Scientist: The target is a phosphopantetheine-binding protein from Streptomyces: MTKNSDQWNSGDFSVESNLHPSGASAGAAVDLAESLWSEILGPDADTGTGFLENGGDSFRAVLLTTRLYELTGREVEYLDVLEADGAAAIARLLTTDTPGS

The starting nanobody, numbered sequentially, is: QVKLQQSGGGLVQPGGSLRLSCAASESIATAIPVGWYRQAPGNQRELVATINILGVITYADSVKGRFTISRDNAKNTVYLQMNNLEPGDTAVYYCNLARLLPSGELVDYWGQGTQVTVSS

Computed backbone of the complex, before any changes:
């Protein structure tokens, strides 16, 4: 059993965190979300804790949704931003099919 | 479909410089990031440098201070200026961009690859 396996979709995404060999776009969404998190909440904001825990409020949530729309054309509800438990939640909202069709 | 056309690689002596170019067939201004990856024989492809849509630049630690990424949105071109090259920089270099489709799908596009060889 010595074959080289290029299992792009094997499902263990934590193993691929340092490289973009498969699903390189997934890292891109997280990178954008973290950059935007810092822009809206400040450079000291923690990407691993919630929007509200980082001093976010409804005004900042609306600002974040507006900025996302300007950059990407994606419509994200400000309430989902308020409830985000970290920057990764924004990345999931950005790339999911859950927005109204 | 975005097409990425790379140029600028080659053979160079240690301490030398090269500039890689990657021209896109469509606008790069909307790329979520655009950047450069490299793959040496027997290794996984690794990030070298990216610029995201907010203009935030990321470099691999191994190239900081030696490589500079830049873009020209009017020419739909991204560049990698590589200075003070070392034998460890020998690899095939790929440009990449990711674009968010109207469907919400985030899609990667890759260039064809450009060989960079640093050897005396």
């Amino acid at each position: 059993m010595t074959k080289n396996s290029d299992q792009w979709n094997s499902g263990d995404f934590s193993v691929e965190s340092n490289l973009h060999p498969s699903g390189a776009s997934a890292g891109a969404a997280v990178d954008l979300a973290e950059s935007l998190w810092s822009e809206i909440l400040g450079p000291d904001a923690d990407t691993g804790t919630g929007f509200l825990e980082n001093g976010g409020d409804s005004f900042r949530a609306v600002l974040l949704t507006t900025r996302l729309y300007e950059l990407t054309g994606r419509e994200v509800e400000y309430l989902d931003v308020l409830e985000a438990d970290g920057a990764a939640a924004i990345a999931r909202l950005l790339t999911t099919d859950t927005p109204g069709s | 479909q975005v097409k990425l056309q790379q140029s600028g690689g080659g053979l160079v002596q240690p301490g030398g410089s090269l500039r890689l170019s990657c021209a896109a067939s469509e606008s790069i201004a909307t790329a979520i990031p655009v950047g450069w990856y490299r793959q040496a024989p027997g290794n996984q492809r690794e990030l070298v440098a990216t610029i995201n849509i907010l203009g935030v630049i990321t470099y691999a630690d191994s190239v900081k201070g030696r490589f500079t990424i830049s873009r020209d949105n009017a020419k739909n071109t991204v560049y990698l200026q590589m200075n003070n090259l070392e034998p460890g920089d020998t690899a095939v270099y790929y440009c990449n961009l990711a674009r968010l489709l109207p469907s919400g799908e985030l899609v990667d596009y890759w260039g064809q690859g450009t060989q960079v060889t640093v050897s005396s």

Colleague: All structures and binding effects here are predicted, not measured.

Scientist: The first design combines A98T and L106E in the binder's CDR3. Ala98 rests against target Ser25, and Leu106 against target Ser25, Ala28, Ala29 and Thr95. Is binding predicted to weaken or strengthen?

Colleague: To weaken greatly, with no reliable pose. Glutamate may be a poor fit for that alanine-rich helical surface, though threonine could also contribute.

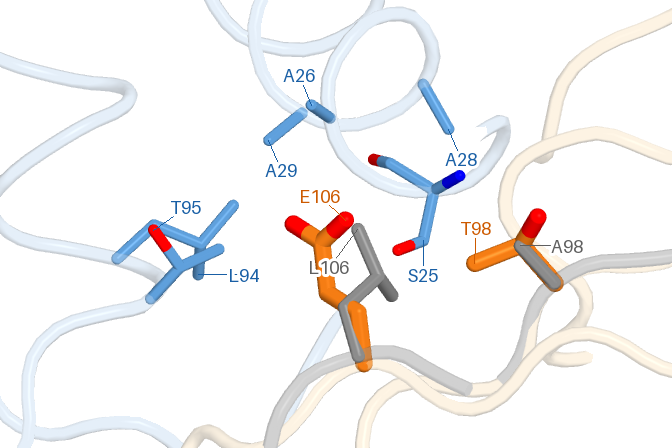
A98T and L106E on the earlier pose near target Ser25, Ala28 and Ala29, with old side chains gray, new ones orange and target residues blue. Dashes in these pictures mark polar contacts in a single prediction; the text goes by what most predictions agree on, which may be fewer bonds.

Scientist: Next come S103G and D108E, also in CDR3. Ser103 grazes target Arg74 and Asp97, while Asp108 hydrogen-bonds to the backbone of target Ala24 and Ser25. Is this a predicted affinity gain?

Colleague: No, a loss, and the binder's placement is uncertain. Glutamate's extra carbon may misalign those hydrogen bonds.

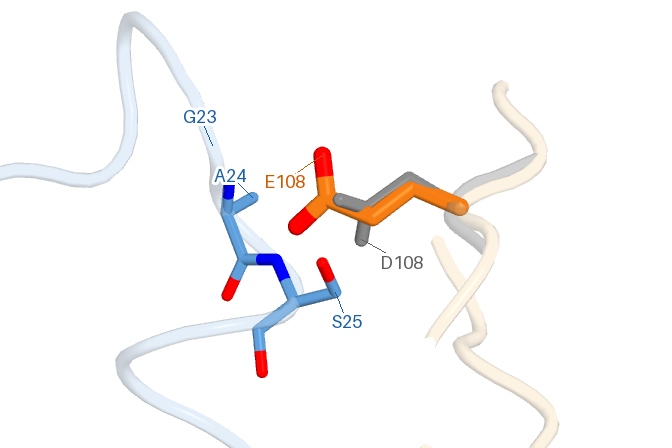
D108E on the earlier pose, beside target Gly23, Ala24 and Ser25.

Scientist: In CDR2, Val56 brushes target Ser35, and Thr58 brushes target Asp31. Verdict on V56T with T58D?

Colleague: Strongly detrimental in the prediction, with no convincing complex. The new aspartate could repel target Asp31.

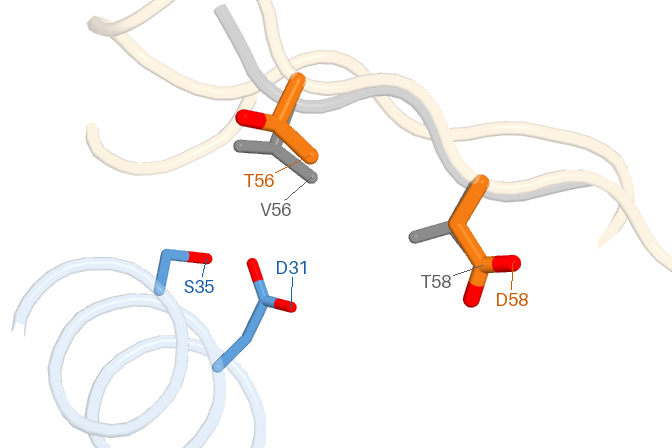
V56T and T58D on the earlier pose, near target Asp31 and Ser35.

Scientist: Back in CDR3, Ala98 meets target Ser25, and Leu100 lies against target Thr72 and Arg74. What do A98S and L100F do to predicted affinity?

Colleague: They raise it, making this the current lead. Phe100 keeps both contacts and adds target Leu94, while Ser98 only skims the target. As the binder shifts, its Gly104 backbone hydrogen-bonds to target Arg74 and its framework Trp110 meets target Ala24. Binder Ile53, Leu106 and Asp108 give up some contact. The ring's longer reach plausibly helps, but neither mutation is isolated.

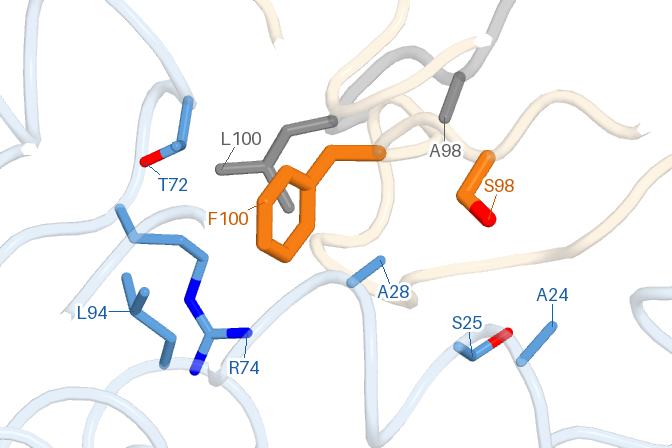
A98S and L100F with target Ala24, Ser25, Ala28, Thr72, Arg74 and Leu94.

Scientist: Binder Val56 now sits against target Ser35. Asp108 contacts target Ala24 and hydrogen-bonds to Ser25's backbone and side chain. Do V56S and D108E weaken or strengthen the modelled association?

Colleague: They weaken it sharply. The pose moves, Ser56 hardly reaches target Ser35, and Glu108 keeps only the backbone bond. Again, glutamate may be too long.

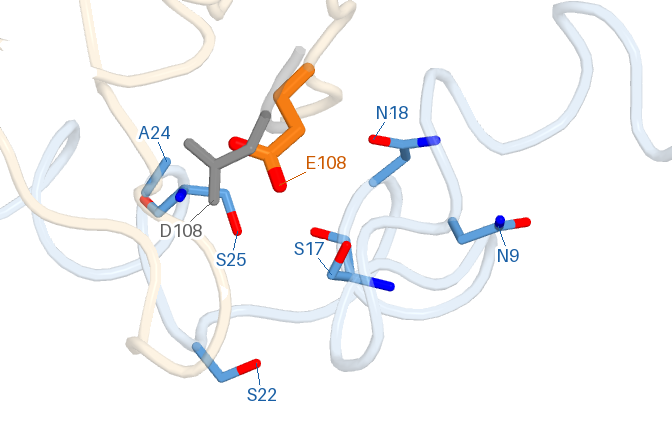
D108E near target Ser22, Ala24 and Ser25.

Scientist: Asn52 in CDR2 hydrogen-bonds to target Asp31 and Ser35, and binder Phe100 covers target Thr72, Arg74 and Leu94. Do N52Q and F100Y improve affinity?

Colleague: No, predicted affinity falls steeply, and no pose is dependable. Glutamine may overshoot asparagine's partners, or tyrosine's hydroxyl may be hard to accommodate.

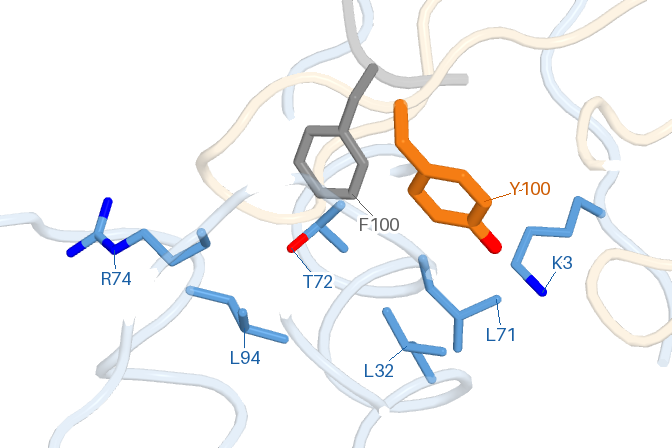
F100Y near target Thr72, Arg74 and Leu94.

Scientist: Verdict on S98R with F100L? Binder Ser98 skims target Ala24, Ser25 and Ala28, and Phe100 holds the patch around target Leu94.

Colleague: Predicted to be very detrimental, without a clear binding mode. Leucine at 100 supports a pose in the starting design, so I suspect arginine crowds the helix.

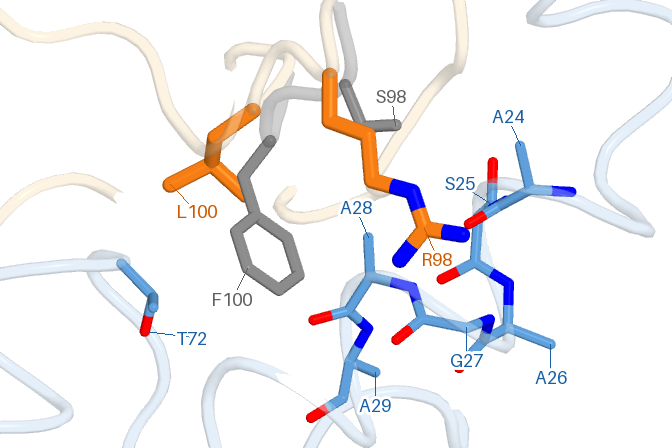
S98R and F100L on the earlier pose, near target Ala24, Ser25, Ala28 and Thr72.

Scientist: In CDR3, Glu105 grazes target Asn18, and Asp108 bonds to target Ser25. What do E105I and D108K do?

Colleague: They lower predicted affinity greatly, leaving the placement unresolved. A long, positive lysine probably cannot reproduce aspartate's close hydrogen bonds.

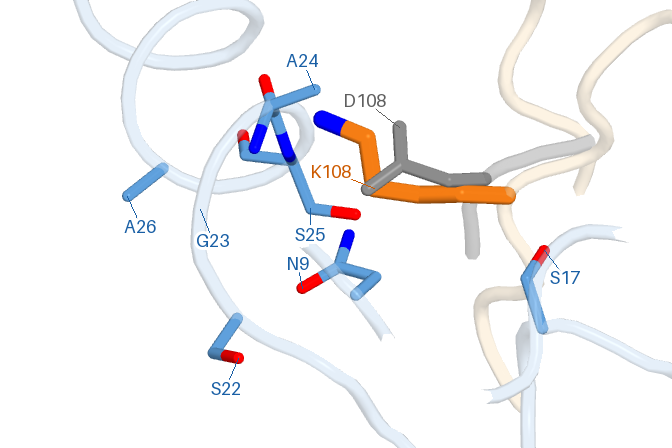
D108K on the earlier pose, beside target Ala24 and Ser25.

Scientist: Then P33R and D108N. Pro33 in CDR1 touches target Ala28, while binder Asp108 engages target Ala24 and Ser25. Weaker or stronger?

Colleague: Stronger in the prediction, and both mutations join the current lead. In a shifted pose, Arg33 keeps the Ala28 contact, forms a salt bridge with target Asp31 and hydrogen-bonds to target Ala24's backbone. Asn108 still meets both its partners and bonds to Ser25, though no longer to its backbone. Both changes make the binder less negative, which may suit this acidic target, but their shares are unknown.

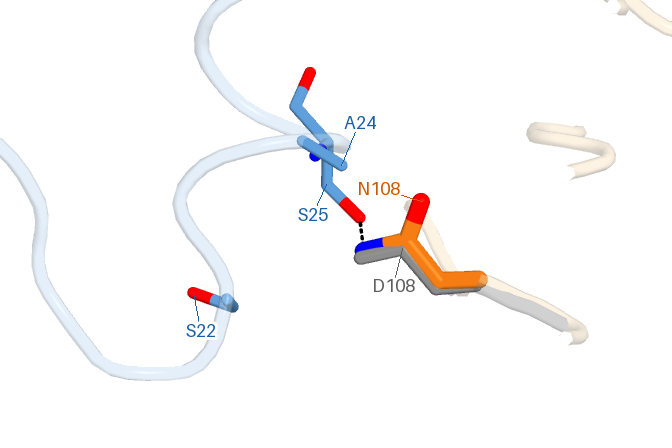
D108N beside target Ser22, Ala24 and Ser25, with the old binder laid onto the new pose.

Scientist: Neither Ile57 in CDR2 nor Ser103 in CDR3 has a lasting target contact. Is I57M with S103T a gain?

Colleague: No, predicted affinity is about the same. The pose shifts, but neither replacement engages the target, which probably explains it. The current lead stays.

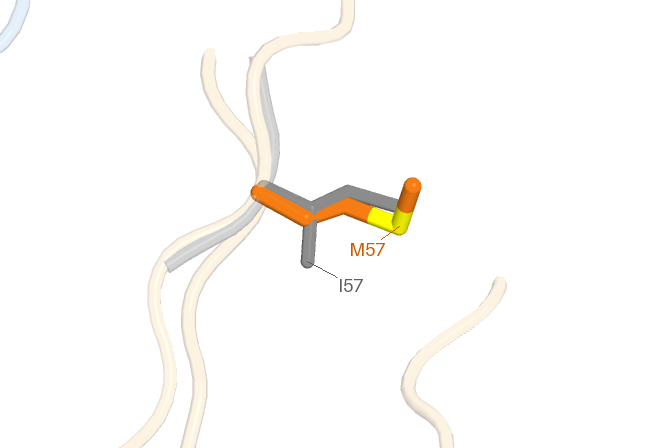
I57M, with the old binder laid onto the new pose and no target residue near enough to draw.

Scientist: Thr30 in CDR1 has no stable contact, and binder Leu106 rests on target Ser25. Verdict on T30I with L106H?

Colleague: Detrimental, as modelled. The binder moves, Ile30 finds no partner, and His106 keeps the Ser25 contact while adding a hydrogen bond to it. These contacts don't explain the decline.

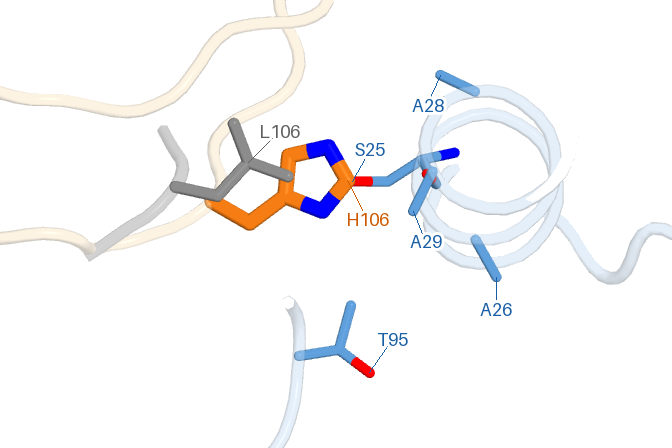
L106H near target Ser25, Ala28, Ala29 and Thr95.

Scientist: In CDR2, Thr50 brushes target Asp31, and Leu54 nestles among target Leu32, Ser35, Leu36 and Leu71. What do T50Q and L54R do?

Colleague: Predicted affinity drops heavily, and no trustworthy pose emerges. Burying arginine's charge among leucines is likely costly.

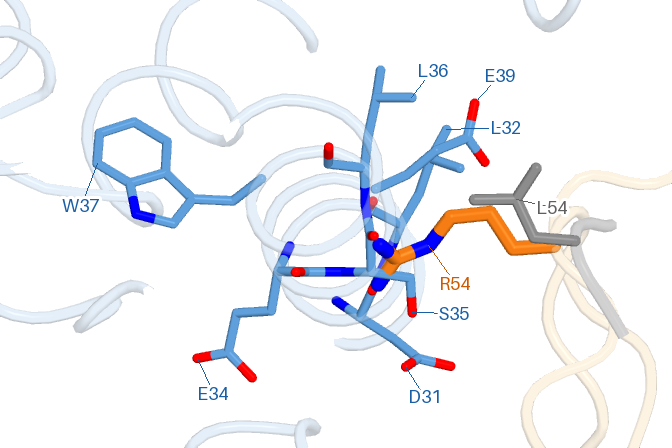
L54R on the earlier pose, near target Leu32, Ser35 and Leu36.

Scientist: Binder Ser98 still skims target Ala24, Ser25 and Ala28, while Glu105 now lacks a regular partner. Do S98D and E105V weaken or strengthen binding?

Colleague: Neither, by prediction, so they aren't kept. With the pose adjusted, Asp98 hydrogen-bonds to target Ser25 and meets Ala28, and Val105 grazes target Leu19. The cost of stripping water from aspartate may offset its new bond.

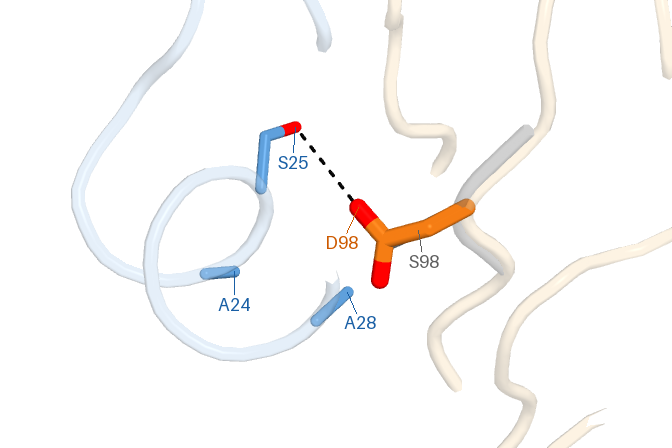
S98D beside target Ala24, Ser25 and Ala28, with the old binder laid onto the new pose.

Scientist: Binder Arg33 contacts target Ala24, Ala28 and Asp31, and Asn52 bonds to target Asp31 and Ser35. Do R33L and N52H bring a gain?

Colleague: No, a large predicted loss, with no settled pose. Leucine cannot form the salt bridge, and histidine may not match asparagine's geometry, so both links to Asp31 are at risk.

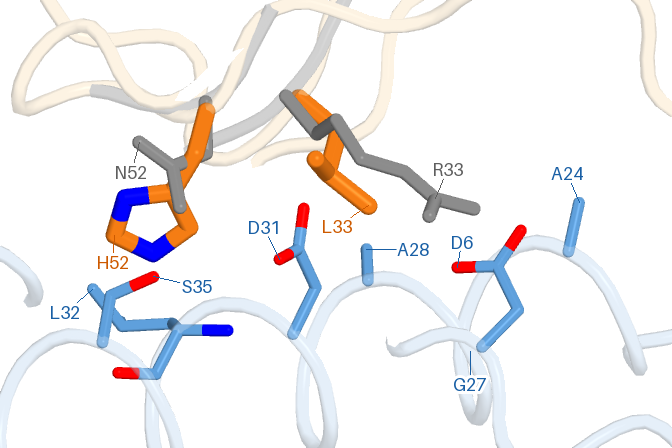
R33L and N52H on the earlier pose, near target Ala24, Ala28, Asp31 and Ser35.

Scientist: Verdict on N52H with L54V? That replaces the binder's partner for target Asp31 and Ser35, and its leucine among target Leu32, Leu36 and Leu71.

Colleague: Highly detrimental in the model, and the docking is uncertain. Histidine is again suspect, and the shorter valine may leave a gap.

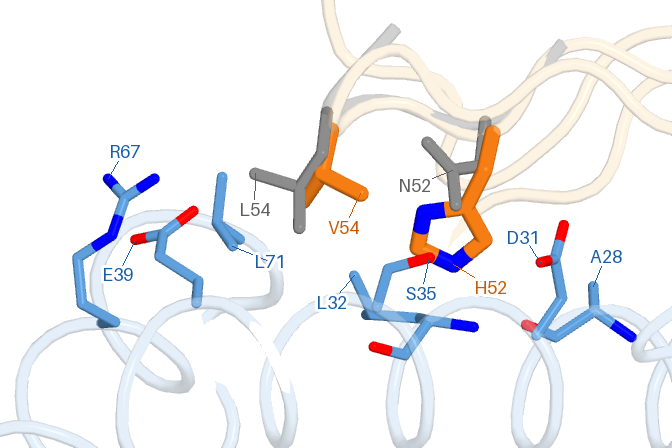
N52H and L54V on the earlier pose, near target Asp31, Leu32, Ser35 and Leu71.

Scientist: Ile32 in CDR1 lies against target Ala28 and Leu32, adjoining the leucine patch that binder Leu54 covers. What do I32F and L54T do?

Colleague: They cut predicted affinity severely, with no credible pose. Threonine is probably too small and polar for that patch, and phenylalanine may be too bulky.

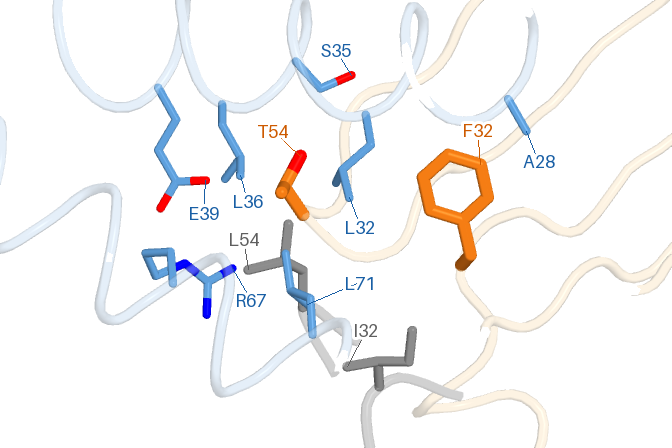
I32F and L54T near target Ala28, Leu32, Leu36 and Leu71.

Scientist: Binder Thr50 lightly touches target Asp31, and Leu106 leans on target Ser25. Do T50F and L106P weaken or strengthen the association?

Colleague: They are predicted to weaken it greatly. The binder shifts, Phe50 has no consistent target contact, and Pro106 scarcely reaches Ser25. Proline may distort CDR3, or the ring may disturb neighboring binder residues.

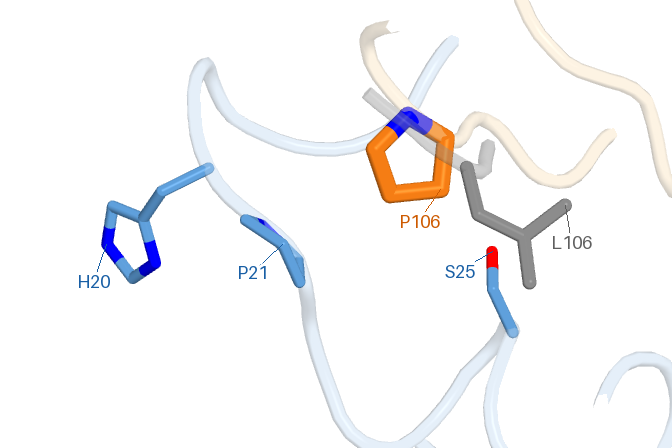
L106P near target His20, Pro21 and Ser25, with the old binder laid onto the new pose.

Scientist: Which design is best overall?

Colleague: The one carrying P33R, A98S, L100F and D108N, predicted to bind far better than the start, with a confidently modelled interface: QVKLQQSGGGLVQPGGSLRLSCAASESIATAIRVGWYRQAPGNQRELVATINILGVITYADSVKGRFTISRDNAKNTVYLQMNNLEPGDTAVYYCNLSRFLPSGELVNYWGQGTQVTVSS

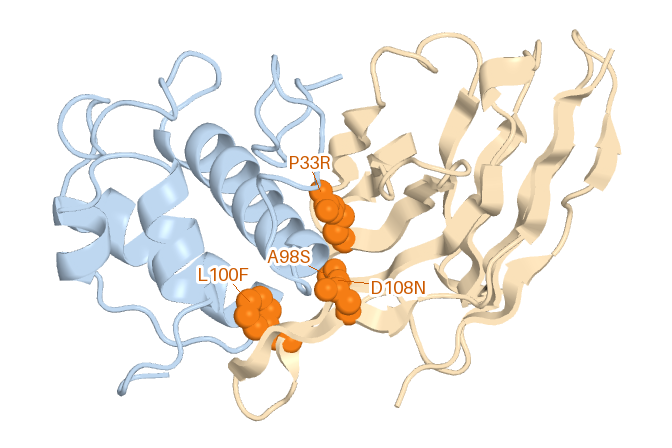
The whole final complex, with the target pale blue, the binder pale orange and the side chains changed from the start as orange spheres.

Scientist: So what does this target want from a binder?

Colleague: The predictions favor hydrophobic binder residues over its leucine-rich helical surface: Ile32, Ile53 and Leu54 against target Leu32, Leu36 and Leu71, and Phe100 reaching target Leu94. They also favor well-matched polar partners: Arg33 for target Asp31, Asn52 for target Asp31 and Ser35, and the Gly104 backbone for target Arg74. Around target Ala24 and Ser25, they favor a small residue at binder position 98, leucine at 106 and a short hydrogen-bonding side chain at 108, with Trp110 alongside.

They disfavor charged or smaller residues at binder position 54, larger ones at 52, long ones at 98 or 108, and glutamate, histidine or proline at 106. Because every mutation comes paired with another, each preference remains an inference.